Student: The target is the DUF2007 domain-containing protein from Pelomicrobium: MCPEYVELYRPIDVQELALIKLHLDARGIRFYVANENFGSLLPGTALGGMQLMVDRRDAARCAEILRDELGIQTPWQP

The starting nanobody, numbered sequentially, is: DVQLVESGGGLVQPGGSLRLSCAASESGFRRRAWAWYRQGPGEQRELVAVITSDGSASYADSVKGRFTISRDNAKNMVYLLMSNLRPEDTAVYYCNRSVRGPWGQGTQVTVSS

Predicted starting complex, target first:
């Protein structure tokens, strides 16, 4: 079965992203970050340009991890 | 709400070591990830190290191999063991439960010859 990646969350900055990456890595969850280098350094766009993408099958679990361990609410819906 | 008290900073020579401590209020401590951040003069606060609820750790590239984060769930403590310190590590160090504020007062680390 090929993974279908969905957008889970847009980190507010690189520090939040680094934290989230660690938690997903520690749990063996595959992910990638779209626009991670964010070619735009514009305020707001640079902060909202990065997209955390996870396998659809992991999205609910990832949302729970972010909520329970990090206190982060995600906009993702099943 | 969480109450954070950082300690263990000081003046140290390059190449030296320090161990920072973070006393955190107990509510929810074990189920949360914890992190150390630092802020140098005139700089933005940056993530240094993270430890997950199950004890896995990760580090910023600038400190990998030199710093070790740990936690003691029985004492609600988070630690940062810093080795081979460099002048660039000079900063106020803060712990947090891996979310934005509130922040404690931090503990100053100064690395100077």
């Amino acid at each position: 079965m090929c993974p279908e990646y969905v957008e889970l969350y847009r980190p507010i900055d690189v520090q939040e992203l680094a934290l989230i990456k660690l938690h997903l890595d520690a749990r063996g969850i595959r992910f990638y970050v779209a626009n991670e280098n964010f070619g735009s350094l514009l305020p707001g766009t640079a902060l909202g340009g990065m997209q955390l993408m996870v396998d659809r099958r992991d999205a609910a679990r990832c949302a729970e991890i972010l909520r329970d361990e990090l206190g982060i609410q995600t906009p993702w819906q099943p | 709400d969480v109450q954070l008290v950082e300690s263990g900073g000081g003046l140290v020579q390059p190449g030296g070591s320090l161990r920072l401590s973070c006393a955190a209020s107990e509510s929810g401590f074990r189920r949360r990830a914890w992190a150390w951040y630092r802020q140098g003069p005139g700089e933005q606060r940056e993530l240094v190290a993270v430890i997950t609820s199950d004890g896995s750790a990760s580090y910023a590239d600038s400190v990998k191999g030199r710093f070790t984060i740990s936690r003691d769930n029985a004492k609600n403590m988070v630690y940062l063991l810093m080795s081979n310190l460099r002048p660039e590590d000079t900063a106020v160090y803060y712990c947090n439960r891996s979310v934005r504020g509130p922040w404690g007062q931090g503990t100053q680390v100064t690395v100077s010859s």

Tutor: Every structure and binding effect here is computed, not measured.

Student: What does S53R+D54I+V99Y do to binding? In CDR2, S53 hydrogen-bonds to target E69, while D54 and CDR3's V99 have no lasting contacts.

Tutor: Predicted binding is greatly reduced, with no reliable pose. Arginine may be too long to replace serine's bond, though any of the swaps could be responsible.

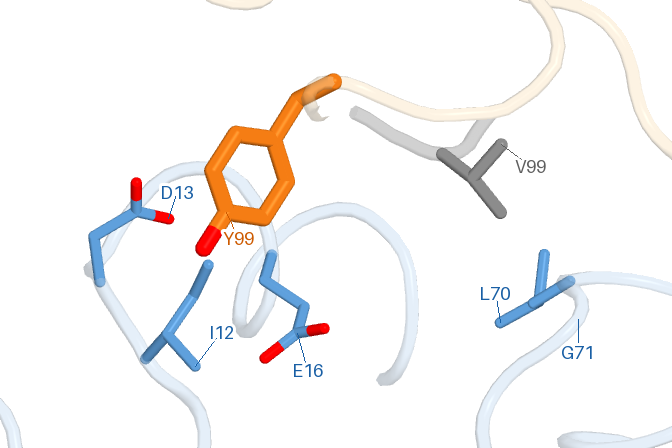
V99Y overlaid on the starting pose near target I12, D13 and E16, with the old side chain gray, the new orange and the target blue. Throughout, dashed lines are the polar contacts of just the one model drawn; the text follows the consensus of the predictions, so the two can differ.

Student: What affinity change is expected for S58I+V99N? S58, in CDR2, rests against target L22.

Tutor: A predicted decrease. The pose is uncertain, so the contacts offer no explanation.

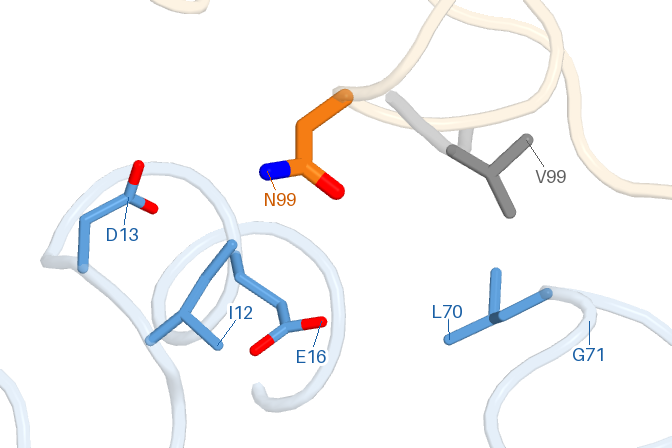
V99N overlaid on the starting pose near target I12, D13 and E16.

Student: Is the interaction likely to be reinforced by R32K+A57K+S98Y? CDR1's R32 grazes target D68 through G71, A57 has no stable contact, and S98 brushes target L19 and L70.

Tutor: No, likely undermined. The model settles on no clear pose, and the swaps' effects cannot be separated.

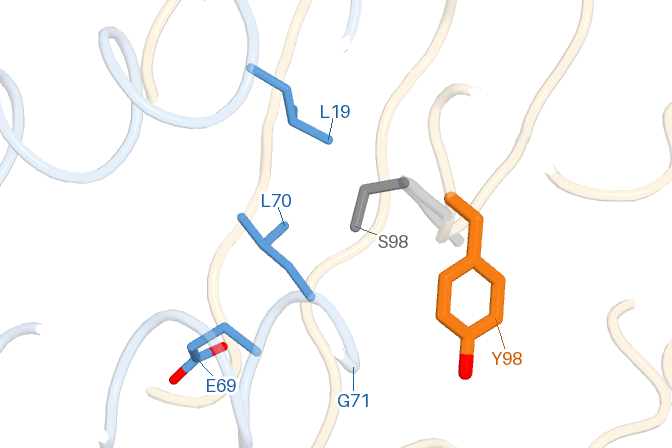
S98Y beside target L19, E69 and L70.

Student: Would R32Y alone, at that same light contact, be a gain or a loss?

Tutor: A predicted loss, again without a dependable pose. Arginine's positive charge and flexible reach may suit the acidic target D68 and E69 better than a neutral ring does.

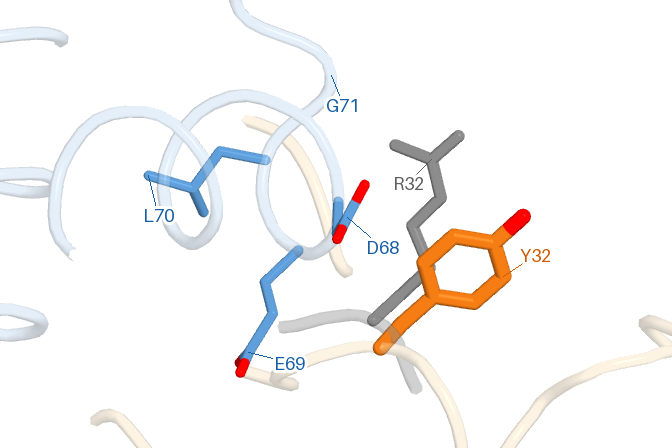
R32Y beside target D68, E69, L70 and G71.

Student: How about V50S+S56E in CDR2? V50 lies against target L22, and S56 against target A26.

Tutor: Binding is predicted to improve, so this becomes the working design. S50 hydrogen-bonds to target H23 and nestles against it, while E56 has no lasting contact. R32 now bonds to the target backbone at E69 and L70 and leans on L70. A small hydroxyl plausibly suits the histidine, but neither swap is tested alone.

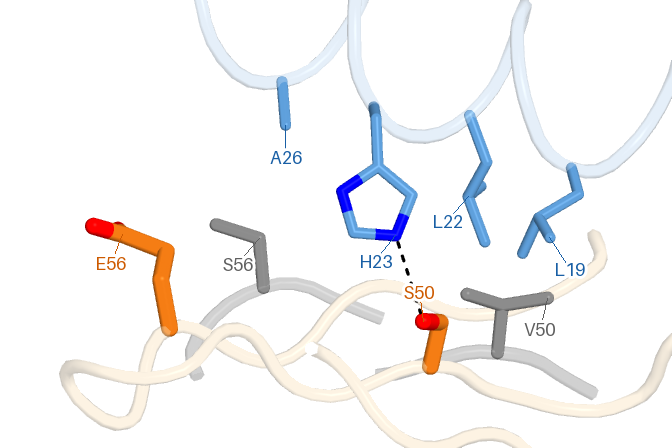
V50S and S56E near target L19, L22, H23 and A26.

Student: What is expected of S50Y, replacing that partner of target H23?

Tutor: A large drop in predicted affinity, with no trustworthy pose. Tyrosine keeps a hydroxyl, but its ring probably cannot fit against this target helix.

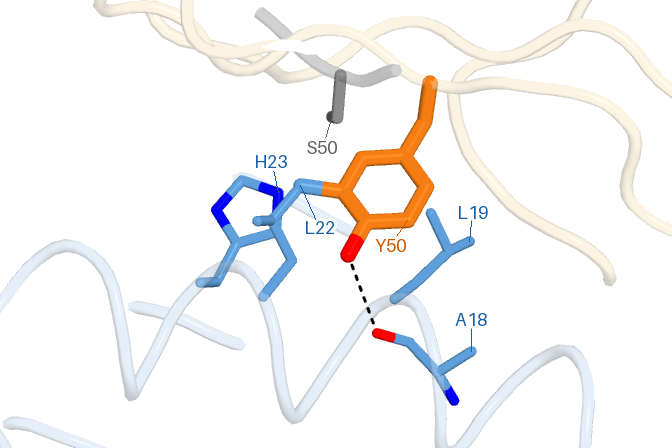
S50Y beside target A18, L19, L22 and H23.

Student: Is D54S+S58I+Y59M likely to strengthen the interaction? D54 has no regular partner, S58 rests on target L22, and Y59 just skims it.

Tutor: Yes, likely strengthened, and all three swaps enter the working design. I58 spreads across target L22, H23 and A26, while S54 and M59 contact little or nothing. Covering this largely nonpolar helix face may explain the gain, though S58I is not isolated and earlier lost ground alongside V99N.

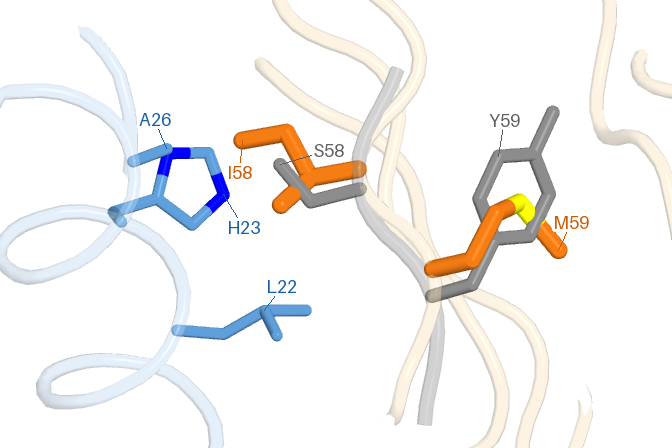
S58I and Y59M near target L22, H23 and A26.

Student: Gain or loss for R32S+A33L+M59Y? R32 bonds to the target backbone at E69 and L70, A33 bonds backbone to backbone with target E69, and M59 skims target L22.

Tutor: A heavy predicted loss, leaving no reliable pose. Serine lacks arginine's reach, and leucine may crowd the close backbone pairing.

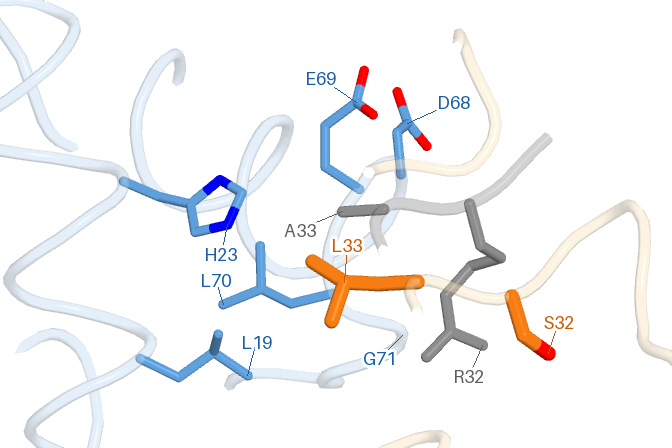
A33L and R32S near target H23, E69 and L70.

Student: What does R32I+V99N do? R32 holds that same backbone, and V99 by now sits against target I12, Q15 and E16.

Tutor: It reduces predicted binding. I32 rests on target E69, but its hydrocarbon side chain cannot donate hydrogen bonds. N99 bonds to target D13 and keeps Q15 and E16 but leaves I12, so the new bond apparently does not cover the losses.

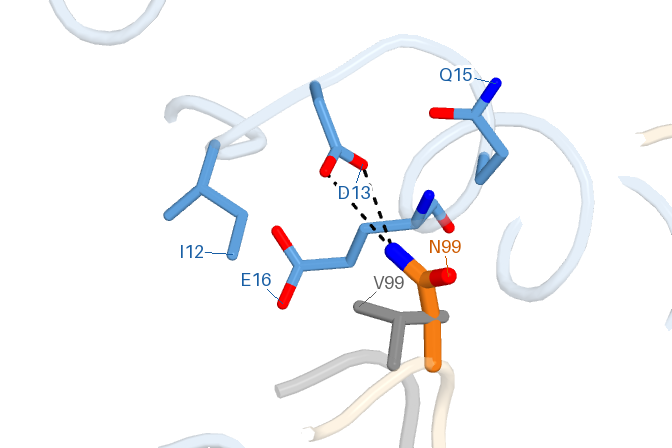
V99N beside target I12, D13, Q15 and E16.

Student: What change is expected for R32N+S50N, at the residues bonding to the target's E69 and L70 backbone and to its H23?

Tutor: A steep predicted decrease, with the pose unresolved. Asparagine can hydrogen-bond, but may be too short at 32 and too large at 50.

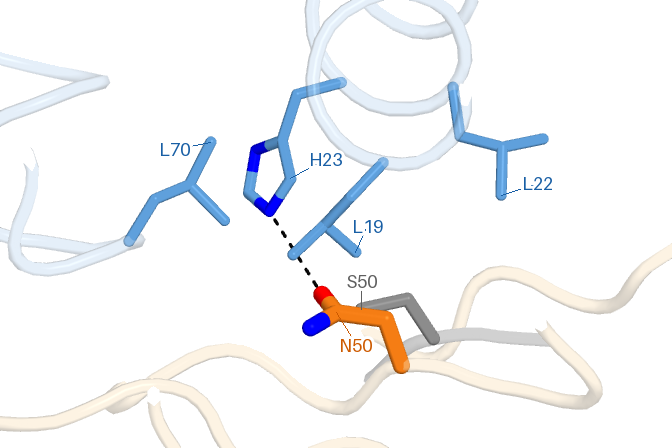
S50N beside target L19, L22, H23 and L70.

Student: Is V99N alone likely to reinforce binding, given valine's contacts with target I12, Q15 and E16?

Tutor: No, likely to weaken it. N99 retains only target Q15. This isolated swap suggests that a nonpolar side chain fits better against I12 and the carbon stems of its polar neighbours.

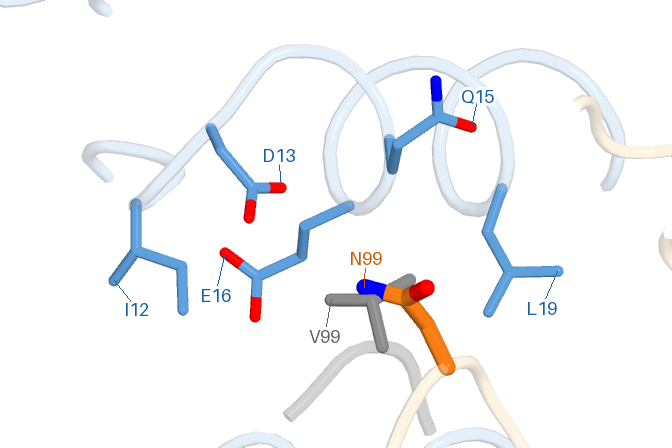
V99N near target I12, Q15 and E16.

Student: Would R32I+A33S+S98G gain or lose? R32 and A33 grip the target around E69, while S98 now has no persistent contact.

Tutor: It is predicted to lose. S33 keeps the backbone pairing and hydrogen-bonds to target E69, and G98 brushes target L19. I32 only grazes target D68 and E69, so arginine's missing bonds are a plausible cause.

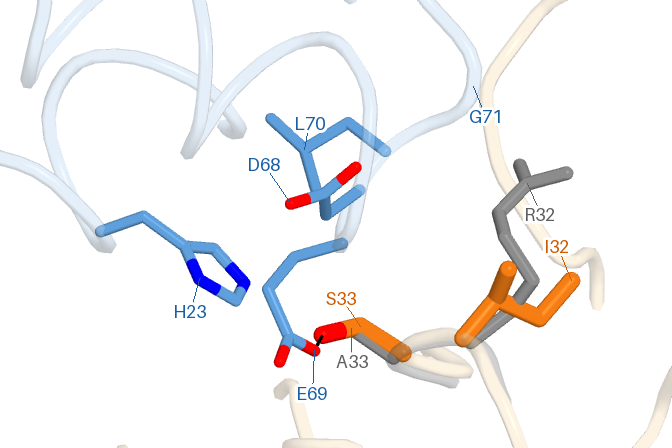
A33S and R32I near target D68, E69 and L70.

Student: What follows from R31K+R32I+V99N? R31 brushes target D68, R32 bonds to the target backbone, and V99 meets target I12, Q15 and E16.

Tutor: Weaker modelled binding. K31 brushes D68 just as arginine does, I32 makes only glancing contact, and N99 again trades target I12 for a bond to D13. The conservative swap at 31 seemingly does nothing to rescue the other two.

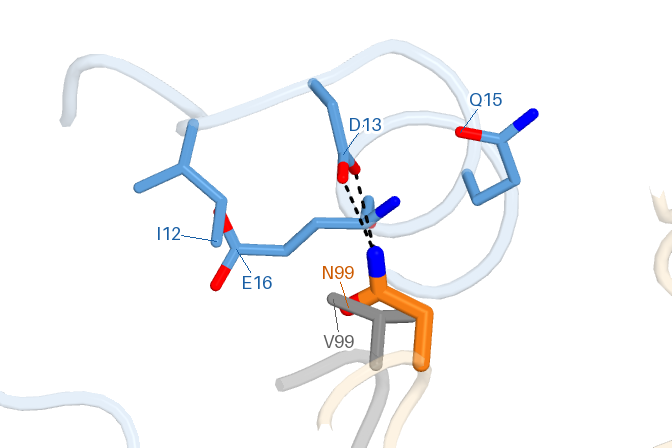
V99N beside target I12, D13, Q15 and E16.

Student: What is the expected affinity change for G101E? This CDR3 glycine has no stable target contact.

Tutor: A predicted increase, making this the working design. E101 has no stable contact either, but framework residues Y37 and R45 now press against target Q15. Replacing a flexible glycine may settle the loop, although the contacts do not establish that.

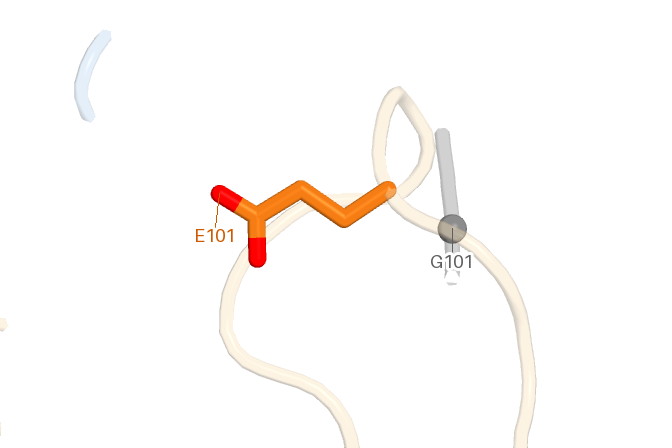
G101E, with no target residue close enough to draw.

Student: Is S50V+I58A likely to reinforce the interaction? S50 bonds to target H23, and I58 covers target L22, H23 and A26.

Tutor: No, likely to undermine it severely, and no convincing pose emerges. Valine lacks the hydroxyl and alanine offers less surface, which probably loosens the hold on this helix.

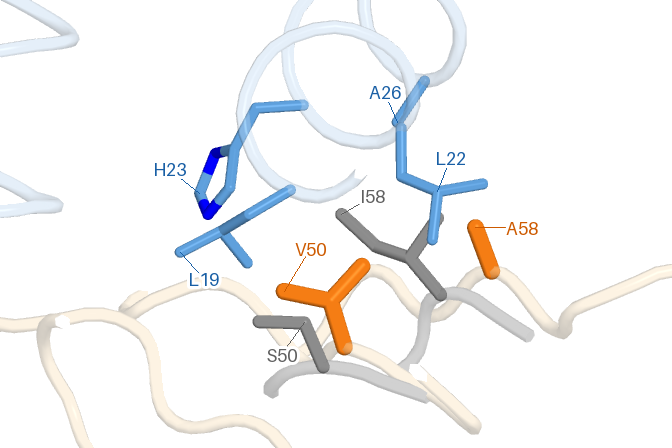
S50V and I58A near target L22, H23 and A26.

Student: Would T52Q+I58Y+V99I be a gain or a loss? T52 skims target H23, R27 and E69, I58 covers the same helix patch, and V99 meets target Q15 and E16.

Tutor: A large predicted loss. Q52 bonds to target R27 and rests on E69, Y58 keeps isoleucine's partners, and I99 adds target I12. Yet Y37 and R45 no longer pack against target Q15. The larger side chains may shift the nanobody, but the local contacts alone do not explain the drop.

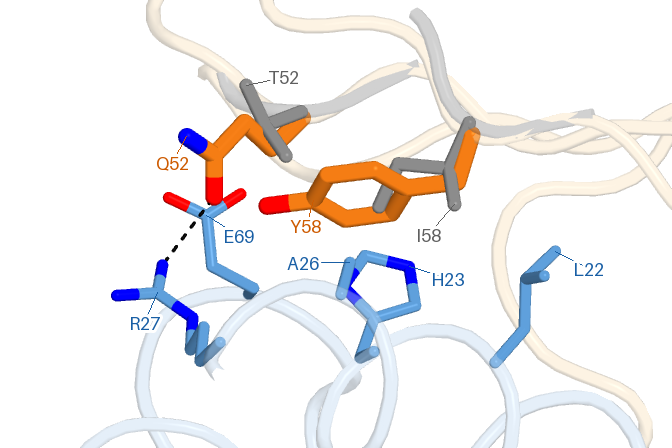
I58Y and T52Q near target L22, H23, A26, R27 and E69.

Student: Which design comes out best overall?

Tutor: The one carrying V50S+S56E+D54S+S58I+Y59M+G101E, predicted to bind far better than the start, with a confidently modelled interface: DVQLVESGGGLVQPGGSLRLSCAASESGFRRRAWAWYRQGPGEQRELVASITSSGEAIMADSVKGRFTISRDNAKNMVYLLMSNLRPEDTAVYYCNRSVREPWGQGTQVTVSS

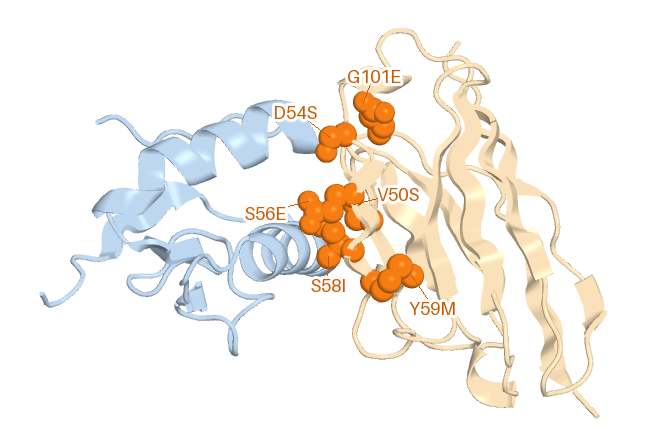
The final complex, with the target pale blue, the binder pale orange and side chains changed from the start as orange spheres.

Student: What does this target want from a binder?

Tutor: Around target E69 and L70, the predictions favor hydrogen-bond donors: long R32, the backbone of small A33, and S53. Along the target helix, they favor a small hydroxyl at 50 for H23, with nonpolar L47 on A18, L19 and L22, and I58 on L22, H23 and A26.

Target Q15 is held by the binder's Y37, R45 and compact, nonpolar V99, while R100 forms a salt bridge with target E16 and a hydrogen bond with target Y9. Glutamate is favored over glycine at 101, apparently indirectly.

The predictions argue against replacing R32, putting bulk at 50 or asparagine at 99, and enlarging 52, 58 and 99 together.